# Side-chain replacements in a nanobody against a phage gp6-like head-tail connector protein

Target, the phage gp6-like head-tail connector protein: MATTADQVLSDIKSYLHITWQDENTDKNLTGFINRGMARLQKTAGASLDFTVEDLPRELLFDYVRYANSQALEMFEKNFESELVSLHIEYQANSVDNSGGETTP

Starting nanobody (VHH): EVQLVESGGGVVQPGGSLRLSCAASGFTISDYIMYWYRQAAGIERELIAAILTDGTTHYVDSVKGRFTISRDNSENTMYLQMNSLRAEDTGLYYCARKRGPTLPEFASDVLIWGQGTLVTVSS

Here is the predicted structure of the unmutated complex.
């Protein structure tokens, strides 16, 4: 059950204090949301639910905030500790390779 | 050339202790996030501990309070002190370096790995 950008767009606009309606703004934010969800799920190694008030959602909102401010290169540095925590928390959901090979 | 060499593995009884070492060459260890992973038979490698460039440490819950990651920058060496060892701690232990400074990346093909050191906790 994957979160879609539509499920979080309105809340992200509120977080960013965007009160106007503009199709180009919505398209740009949707792009940032989709990239943020993909990046954070790669970090976690698992599917994440971004609709729950928990670390994945907090990180997504700040990812989009940094992307929207043209400061995305600083997101990874400023949230390094939280990204490691995200990986640790979700690692068990993604690492089970039934019948997997052991390679040193 | 970047190289990581683990040592200090061995056979211990439950409740025992071991100290693993990860000697690094070809780079300055404090410039990178460094990791300890372990791999039990039939399971993918799992991250168990990390030390960030600022010295902040992270642990999985199963080792928190029992394992301590540290580094000695003058020896360019990272350590894993393992106390209160249990049978489920048996496995190959690998140190790893994040490939670049900008993104935390945890997939096996984007980390730089050592060869591993075997820890056996016999019950």
């Amino acid at each position: 059950m994957a979160t879609t950008a539509d499920q979080v767009l309105s809340d992200i606009k509120s977080y960013l204090h965007i009160t106007w309606q503009d199709e180009n703004t919505d398209k740009n934010l949707t792009g940032f949301i989709n990239r943020g969800m993909a990046r954070l799920q790669k970090t976690a190694g698992a599917s994440l639910d971004f609709t729950v008030e928990d670390l994945p959602r907090e990180l997504l909102f700040d990812y989009v905030r940094y992307a929207n401010s043209q400061a995305l290169e600083m997101f990874e540095k400023n949230f390094e500790s939280e990204l490691v925590s995200l990986h640790i928390e979700y690692q068990a959901n993604s690492v089970d390779n039934s019948g997997g090979e052991t390679t040193p | 050339e970047v190289q990581l060499v683990e040592s200090g593995g061995g056979v211990v009884q439950p409740g025992g202790s071991l100290r693993l070492s990860c000697a690094a060459s070809g780079f300055t260890i404090s410039d990178y996030i460094m990791y300890w992973y372990r791999q039990a038979a039939g399971i993918e490698r799992e991250l168990i501990a990390a030390i960030l460039t600022d010295g902040t440490t992270h642990y999985v819950d199963s080792v928190k309070g029992r394992f301590t990651i540290s580094r000695d920058n003058s020896e360019n060496t990272m350590y894993l002190q393992m106390n209160s060892l249990r049978a489920e701690d048996t496995g190959l232990y690998y140190c790893a370096r994040k490939r670049g400074p900008t993104l935390p990346e945890f997939a096996s093909d984007v980390l730089i790995w050592g060869q591993g050191t075997l820890v056996t906790v016999s019950s």

The site lay on a helical surface of the target. In the starting nanobody, Ile33 of CDR1 and Leu52 of CDR2 rested against target Glu80, while His58 of CDR2 hydrogen-bonded to target Ser81 and Ser85. From CDR3, Leu103 met target Arg39 and Glu76, Pro104 met target Leu83, and Phe106 lay across target Thr43, Val84 and His87. Framework residues Leu47 and Val60 covered target Ile88, with Leu47 also reaching target His87 and Gln91.

Residues are numbered sequentially along each chain, not by an antibody scheme. Every structure and binding outcome described here was computed, and none was measured.

## Variant 1: Ile33Val and Val110Asp

Ile33Val in CDR1 and Val110Asp in CDR3 were together predicted to improve binding over the start. The shorter Val33 still rested on target Glu80. Val110 had lacked a consistent partner, whereas Asp110 formed a salt bridge with target Lys42 in a shifted pose. The new charge pair was a plausible source of the gain, although the replacements were not separated. This variant became the incumbent, the design on which further replacements were made.

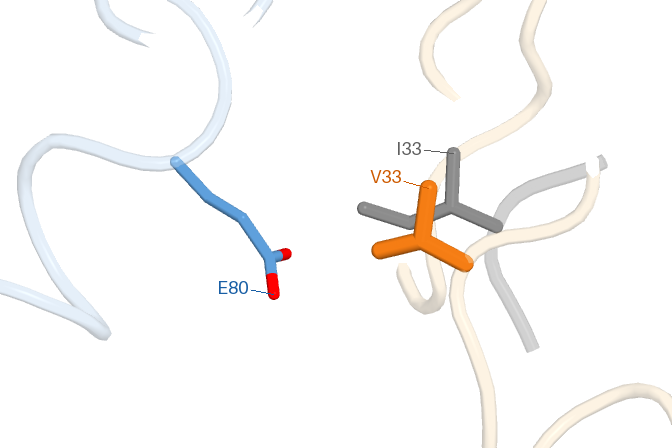
Ile33Val beside target Glu80, with the old side chain gray, the new one orange and the target's residues blue. In every panel, a dashed line is a polar contact in that particular model; a bond that most other predictions lack is treated as absent in the text.

## Variant 2: Pro104Thr and Phe106Asp

With Pro104Thr and Phe106Asp in CDR3, predicted affinity decreased. Thr104 lost the proline's contact with target Leu83, and Asp106 only grazed target Lys42, leaving the patch the phenyl ring had covered. The binder moved: its Thr53 gained a hydrogen bond to target Glu80, and its Lys98 paired with target Glu76 but also approached the like-charged target Arg39. These polar gains apparently did not repay the lost nonpolar packing.

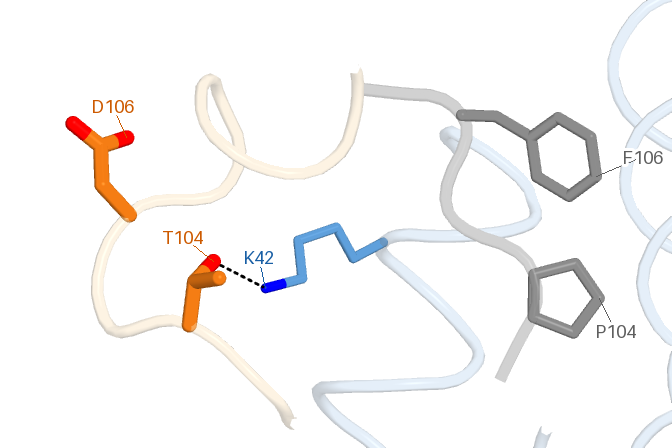
Phe106Asp and Pro104Thr with target Lys42, the old binder superimposed on the new pose.

## Variant 3: Ala50Trp and Thr53His

The CDR2 replacements Ala50Trp and Thr53His were expected to reduce affinity greatly. Ala50 had made marginal contact with target Val84, and Thr53 with target Glu80. The variant could not be placed reliably on the target. There may have been too little room for the larger rings, but neither could be blamed individually.

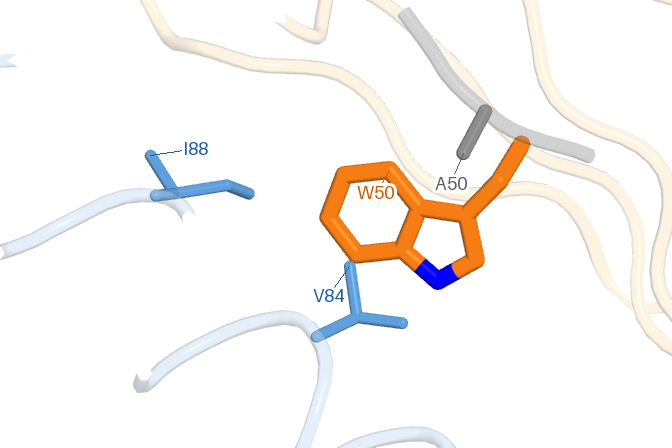
Ala50Trp with target Val84 and Ile88.

## Variant 4: His58Phe and Thr102Tyr

Combining His58Phe in CDR2 with Thr102Tyr in CDR3 made the modelled interaction much weaker. His58 had hydrogen-bonded to target Ser81 and Ser85 and leaned against target Val84, while Thr102 had only brushed target Glu76. No dependable binding arrangement emerged. Phenylalanine lacks the ring nitrogens needed for those bonds, a likely cost, though the tyrosine may also have contributed.

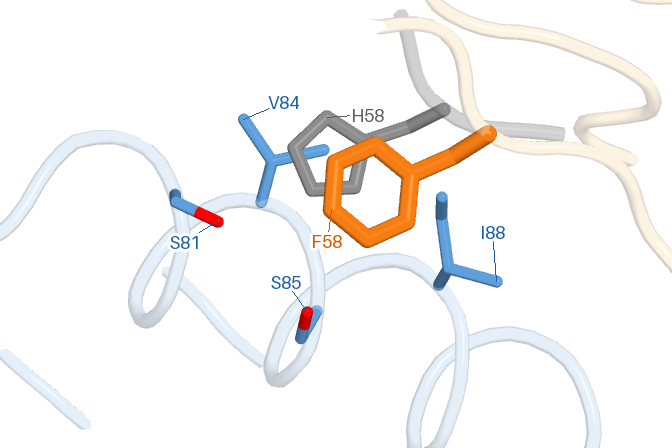
His58Phe with target Ser81, Val84, Ser85 and Ile88.

## Variant 5: Val33Tyr and Leu103Arg

Val33Tyr in CDR1 and Leu103Arg in CDR3 were predicted to impair binding severely. Tyr33 kept the contact with target Glu80 and added a hydrogen bond to it, but binder His58 lost its bond to target Ser81. Arg103 lay against target Glu76, as leucine had, while bringing its positive charge close to target Arg39 and Lys42. Charge repulsion, disturbance by the bulky tyrosine, or both could have been responsible.

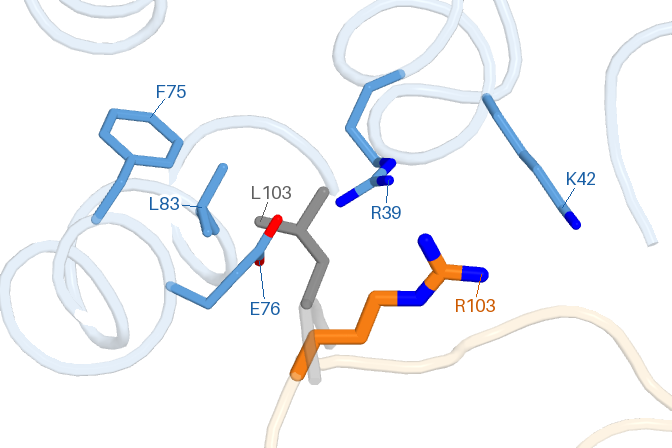
Leu103Arg with target Arg39, Lys42, Phe75, Glu76 and Leu83.

## Variant 6: Leu103Ala

Leu103Ala in CDR3 left predicted affinity essentially unchanged. Alanine gave up the leucine's contact with target Glu76, while binder Glu105 settled against target Lys42. Either the leucine contributed little on this charged surface or the new contact compensated. The incumbent was retained.

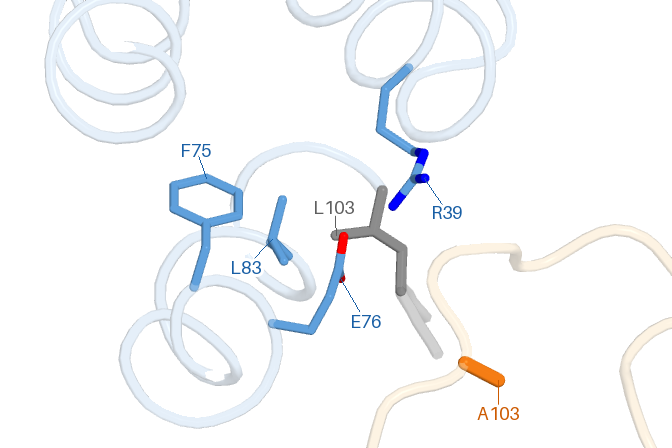
Leu103Ala with target Arg39, Phe75, Glu76 and Leu83.

## Variant 7: Phe106Asp

On its own, Phe106Asp in CDR3 weakened the modelled interaction. The ring's contacts with target Thr43, Val84 and His87 gave way to a glancing approach to target Lys42. In the altered pose, binder Thr53 and Lys98 bonded to target Glu80 and Glu76 respectively, but binder Asp110 lost its salt bridge. A small, charged side chain seemed a poor substitute on this largely uncharged patch, and it was harmful even with binder Pro104 intact.

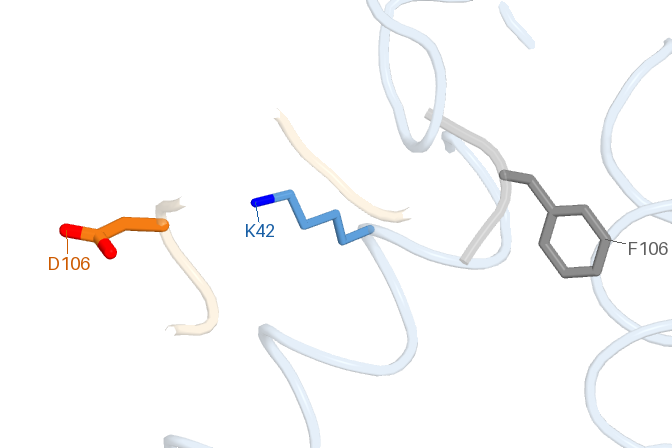
Phe106Asp with target Lys42, the old binder overlaid on the new pose.

## Variant 8: Tyr59Gln and Asp110Met

Tyr59Gln in CDR2, paired with Asp110Met in CDR3, was expected to reduce affinity. Neither new side chain held a lasting contact. Tyr59 had only skimmed target Ile88, whereas Asp110 had formed the salt bridge to target Lys42, so the loss of that negative charge was the likelier cause.

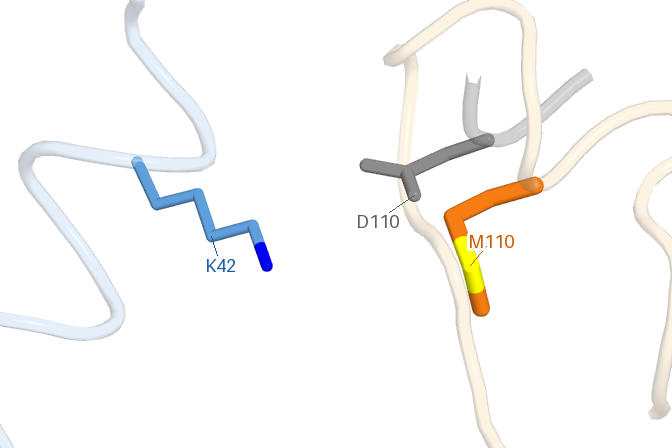
Asp110Met with target Lys42.

## Variant 9: His58Tyr

The single CDR2 replacement His58Tyr sharply decreased predicted affinity. The histidine had bonded to target Ser81 and Ser85, and without it the binder found no convincing placement. Tyrosine can hydrogen-bond, but its hydroxyl sits at the far end of a larger ring. Together with the phenylalanine variant, this suggested that the position needed histidine's compact shape and the placement of its nitrogens.

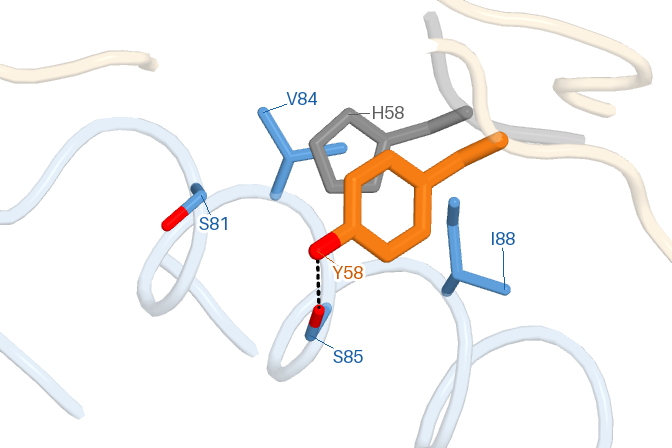
His58Tyr with target Ser81, Val84, Ser85 and Ile88.

## Variant 10: Thr56Ser

Thr56Ser in CDR2 made no appreciable difference to predicted binding. Threonine had been only just in contact with target Ser81, and serine had no regular partner. The missing methyl group appeared unimportant at this edge of the interface, and the incumbent stayed.

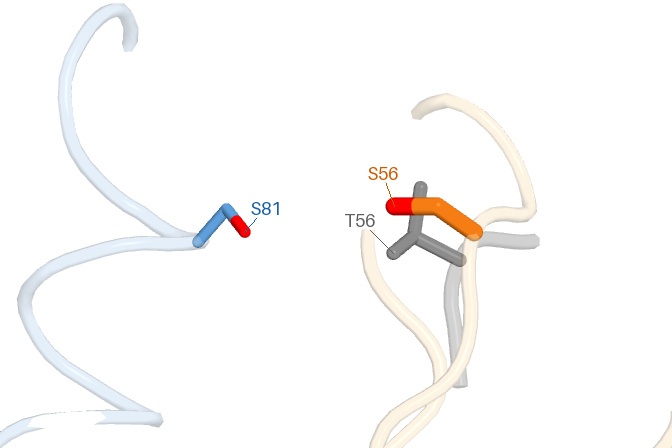
Thr56Ser with target Ser81.

## Variant 11: Val33Lys

With Val33Lys in CDR1, the modelled interaction became much weaker. Lysine lay against target Glu80, as valine had, but formed no salt bridge with it. Elsewhere, the bridge between binder Asp110 and target Lys42 disappeared. As with tyrosine here, a longer side chain coincided with the loss of a bond elsewhere, suggesting that it disturbed how the binder sat.

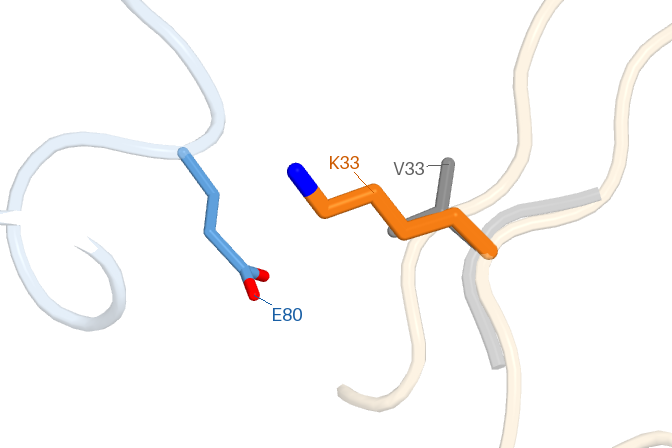
Val33Lys with target Glu80.

## Variant 12: Thr102His and Asp110Asn

The CDR3 pair Thr102His and Asp110Asn was predicted to impair binding. The pose changed, His102 lost the threonine's faint contact with target Glu76, and Asn110 did not hold target Lys42. Asparagine resembles aspartate in shape but is neutral, which again pointed to the charge at position 110, although the histidine's effect was not isolated.

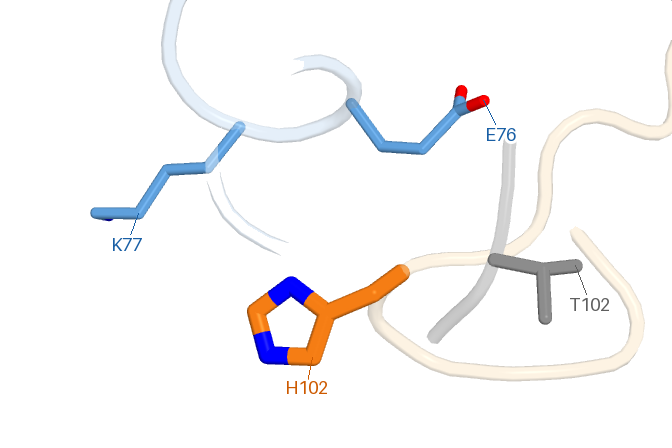
Thr102His with target Glu76 and Lys77.

## Variant 13: Leu103Lys

Predicted affinity held about level with Leu103Lys in CDR3, and the replacement was not kept. Where leucine had rested on target Glu76, lysine only grazed it, with no salt bridge. This tolerance suggested that a positive charge at position 103 was not sufficient to explain variant 5.

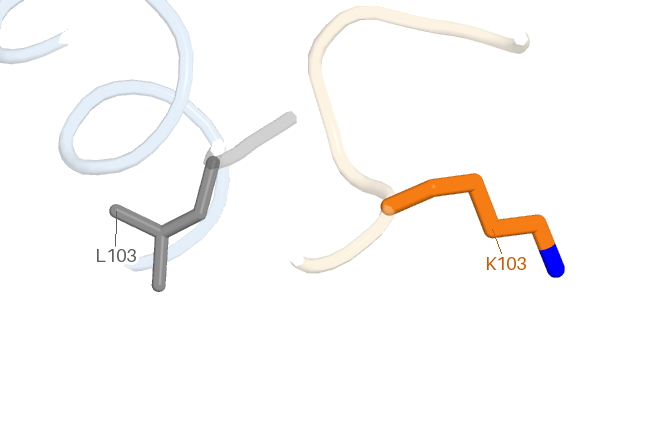
Leu103Lys with the old binder laid onto the new pose and no target residue near enough to draw.

## Variant 14: Thr102Ser and Phe106Leu

Thr102Ser and Phe106Leu, both in CDR3, were expected to reduce affinity. Ser102 kept the same marginal contact with target Glu76. Leu106, however, left target Thr43, Val84 and His87 and merely brushed target Lys42, while the binder shifted and its Lys98 paired with target Glu76. The contacts implicated position 106, where hydrophobicity without a broad, flat ring seemed insufficient.

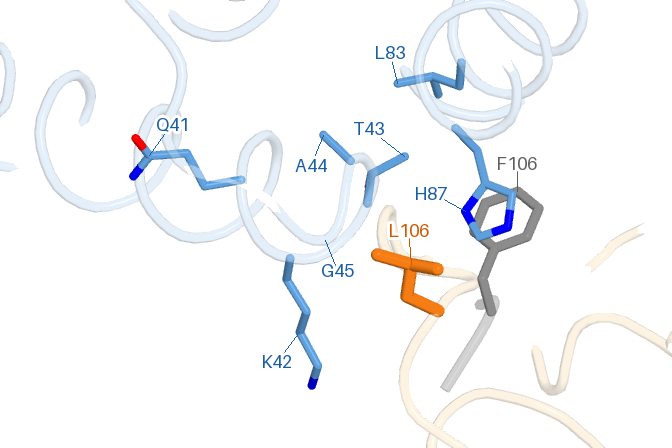
Phe106Leu with nearby target residues including Lys42, Thr43, Leu83 and His87.

## Variant 15: Leu52Phe and Phe106Gln

Leu52Phe in CDR2 with Phe106Gln in CDR3 caused a large decrease in predicted affinity. Leu52 had sat against target Glu80 and Ser81, and Phe106 against the patch around target Val84. No trustworthy complex was obtained, so the new contacts could not be read. Crowding at position 52 may have compounded the loss of the ring at 106.

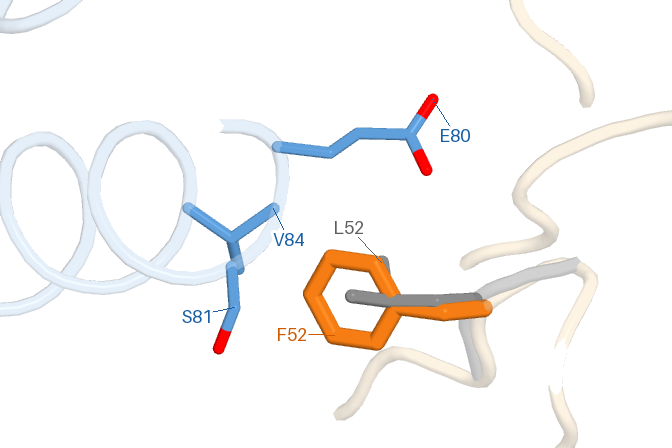
Leu52Phe with target Glu80, Ser81 and Val84, the variant superimposed on the earlier design's pose.

## Variant 16: Lys98Asn and Leu103Ala

Lys98Asn and Leu103Ala in CDR3 strengthened the modelled interaction. Lys98 had lightly touched target Glu80, whereas Asn98 had no stable partner, and Ala103 maintained contact with target Glu76. The gains appeared elsewhere: binder Thr53 hydrogen-bonded to target Glu80, and binder Pro104 closed against the same residue.

Because Leu103Ala alone had been neutral, the benefit probably came from Lys98Asn, by itself or in concert with the alanine. Shorter side chains may have let the loops settle closer. Both replacements were carried into the new incumbent.

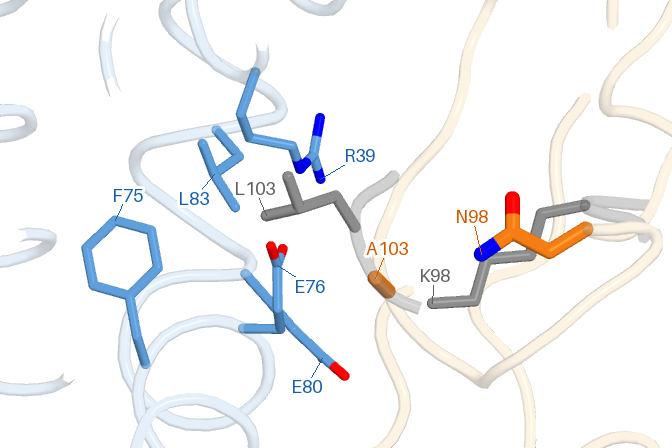
Leu103Ala and Lys98Asn with target Arg39, Phe75, Glu76, Glu80 and Leu83.

## Variant 17: Leu52Val

Leu52Val in CDR2 was expected to enhance affinity. Valine kept the contact with target Glu80 but gave up the one with target Ser81, and binder Glu105 gained a salt bridge to target Arg39. The smaller side chain may have allowed an adjustment that brought this charge pair together, though the link was indirect. This variant became the incumbent.

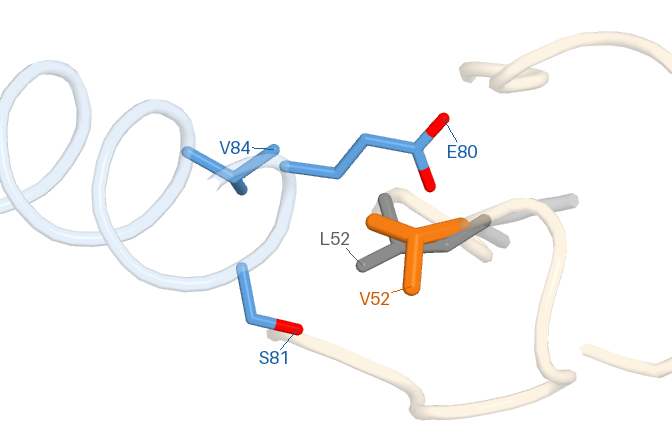
Leu52Val with target Glu80, Ser81 and Val84.

## Variant 18: Tyr59Arg

After Tyr59Arg in CDR2, the modelled interaction was about as strong as before. Arginine, like tyrosine, made only a passing contact with target Ile88, consistent with a peripheral position. The incumbent was kept.

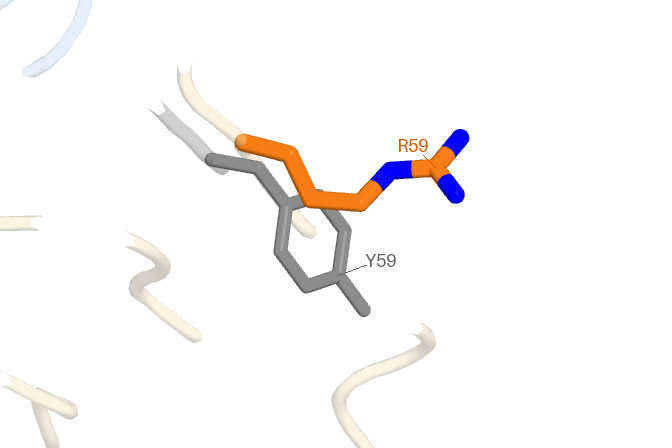
Tyr59Arg, with no target residue close enough to be drawn.

## The resulting design and the target's preferences

Variant 17 was the best design overall, carrying Ile33Val, Leu52Val, Lys98Asn, Leu103Ala and Val110Asp. Its predicted binding was far better than that of the start, and its interface was modelled with confidence.

Its sequence: EVQLVESGGGVVQPGGSLRLSCAASGFTISDYVMYWYRQAAGIERELIAAIVTDGTTHYVDSVKGRFTISRDNSENTMYLQMNSLRAEDTGLYYCARNRGPTAPEFASDDLIWGQGTLVTVSS

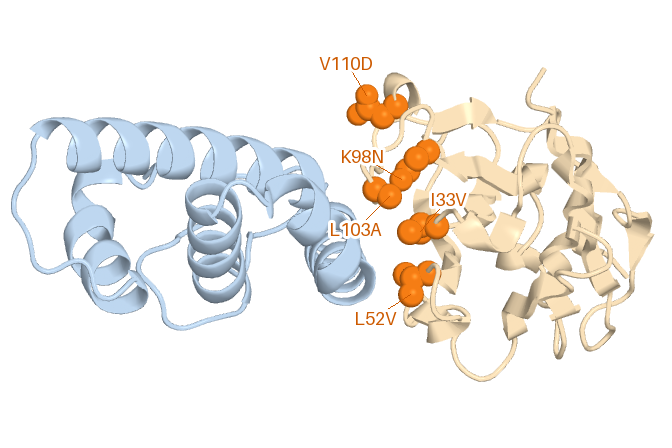
The whole final complex, with the target pale blue, the binder pale orange and the side chains that differ from the start as orange spheres.

The predictions favored two anchors on the binder: a histidine at 58, hydrogen-bonded to target Ser81, and a phenylalanine at 106, spread over target Thr43, Leu83, Val84 and His87. Every variant that replaced either fared worse. Binder Pro104 and the framework residues Leu47 and Val60 supplied further packing, though none was tested alone.

Around these anchors, the models favored acidic CDR3 side chains facing the target's basic residues, with Asp110 on target Lys42 and Glu105 on target Arg39. Target Glu80 was best met by compact binder residues: valines at 33 and 52 and a hydrogen-bonding threonine at 53. Asparagine was preferred to lysine at binder position 98, at least alongside Ala103, while positions 56, 59 and 103 tolerated the single replacements tried.

The predictions argued against removing the negative charge at binder position 110 and against long or bulky side chains at 33, 50 and 52, although much of that evidence came from paired replacements. They also gave no reward for simply placing a lysine next to a target glutamate.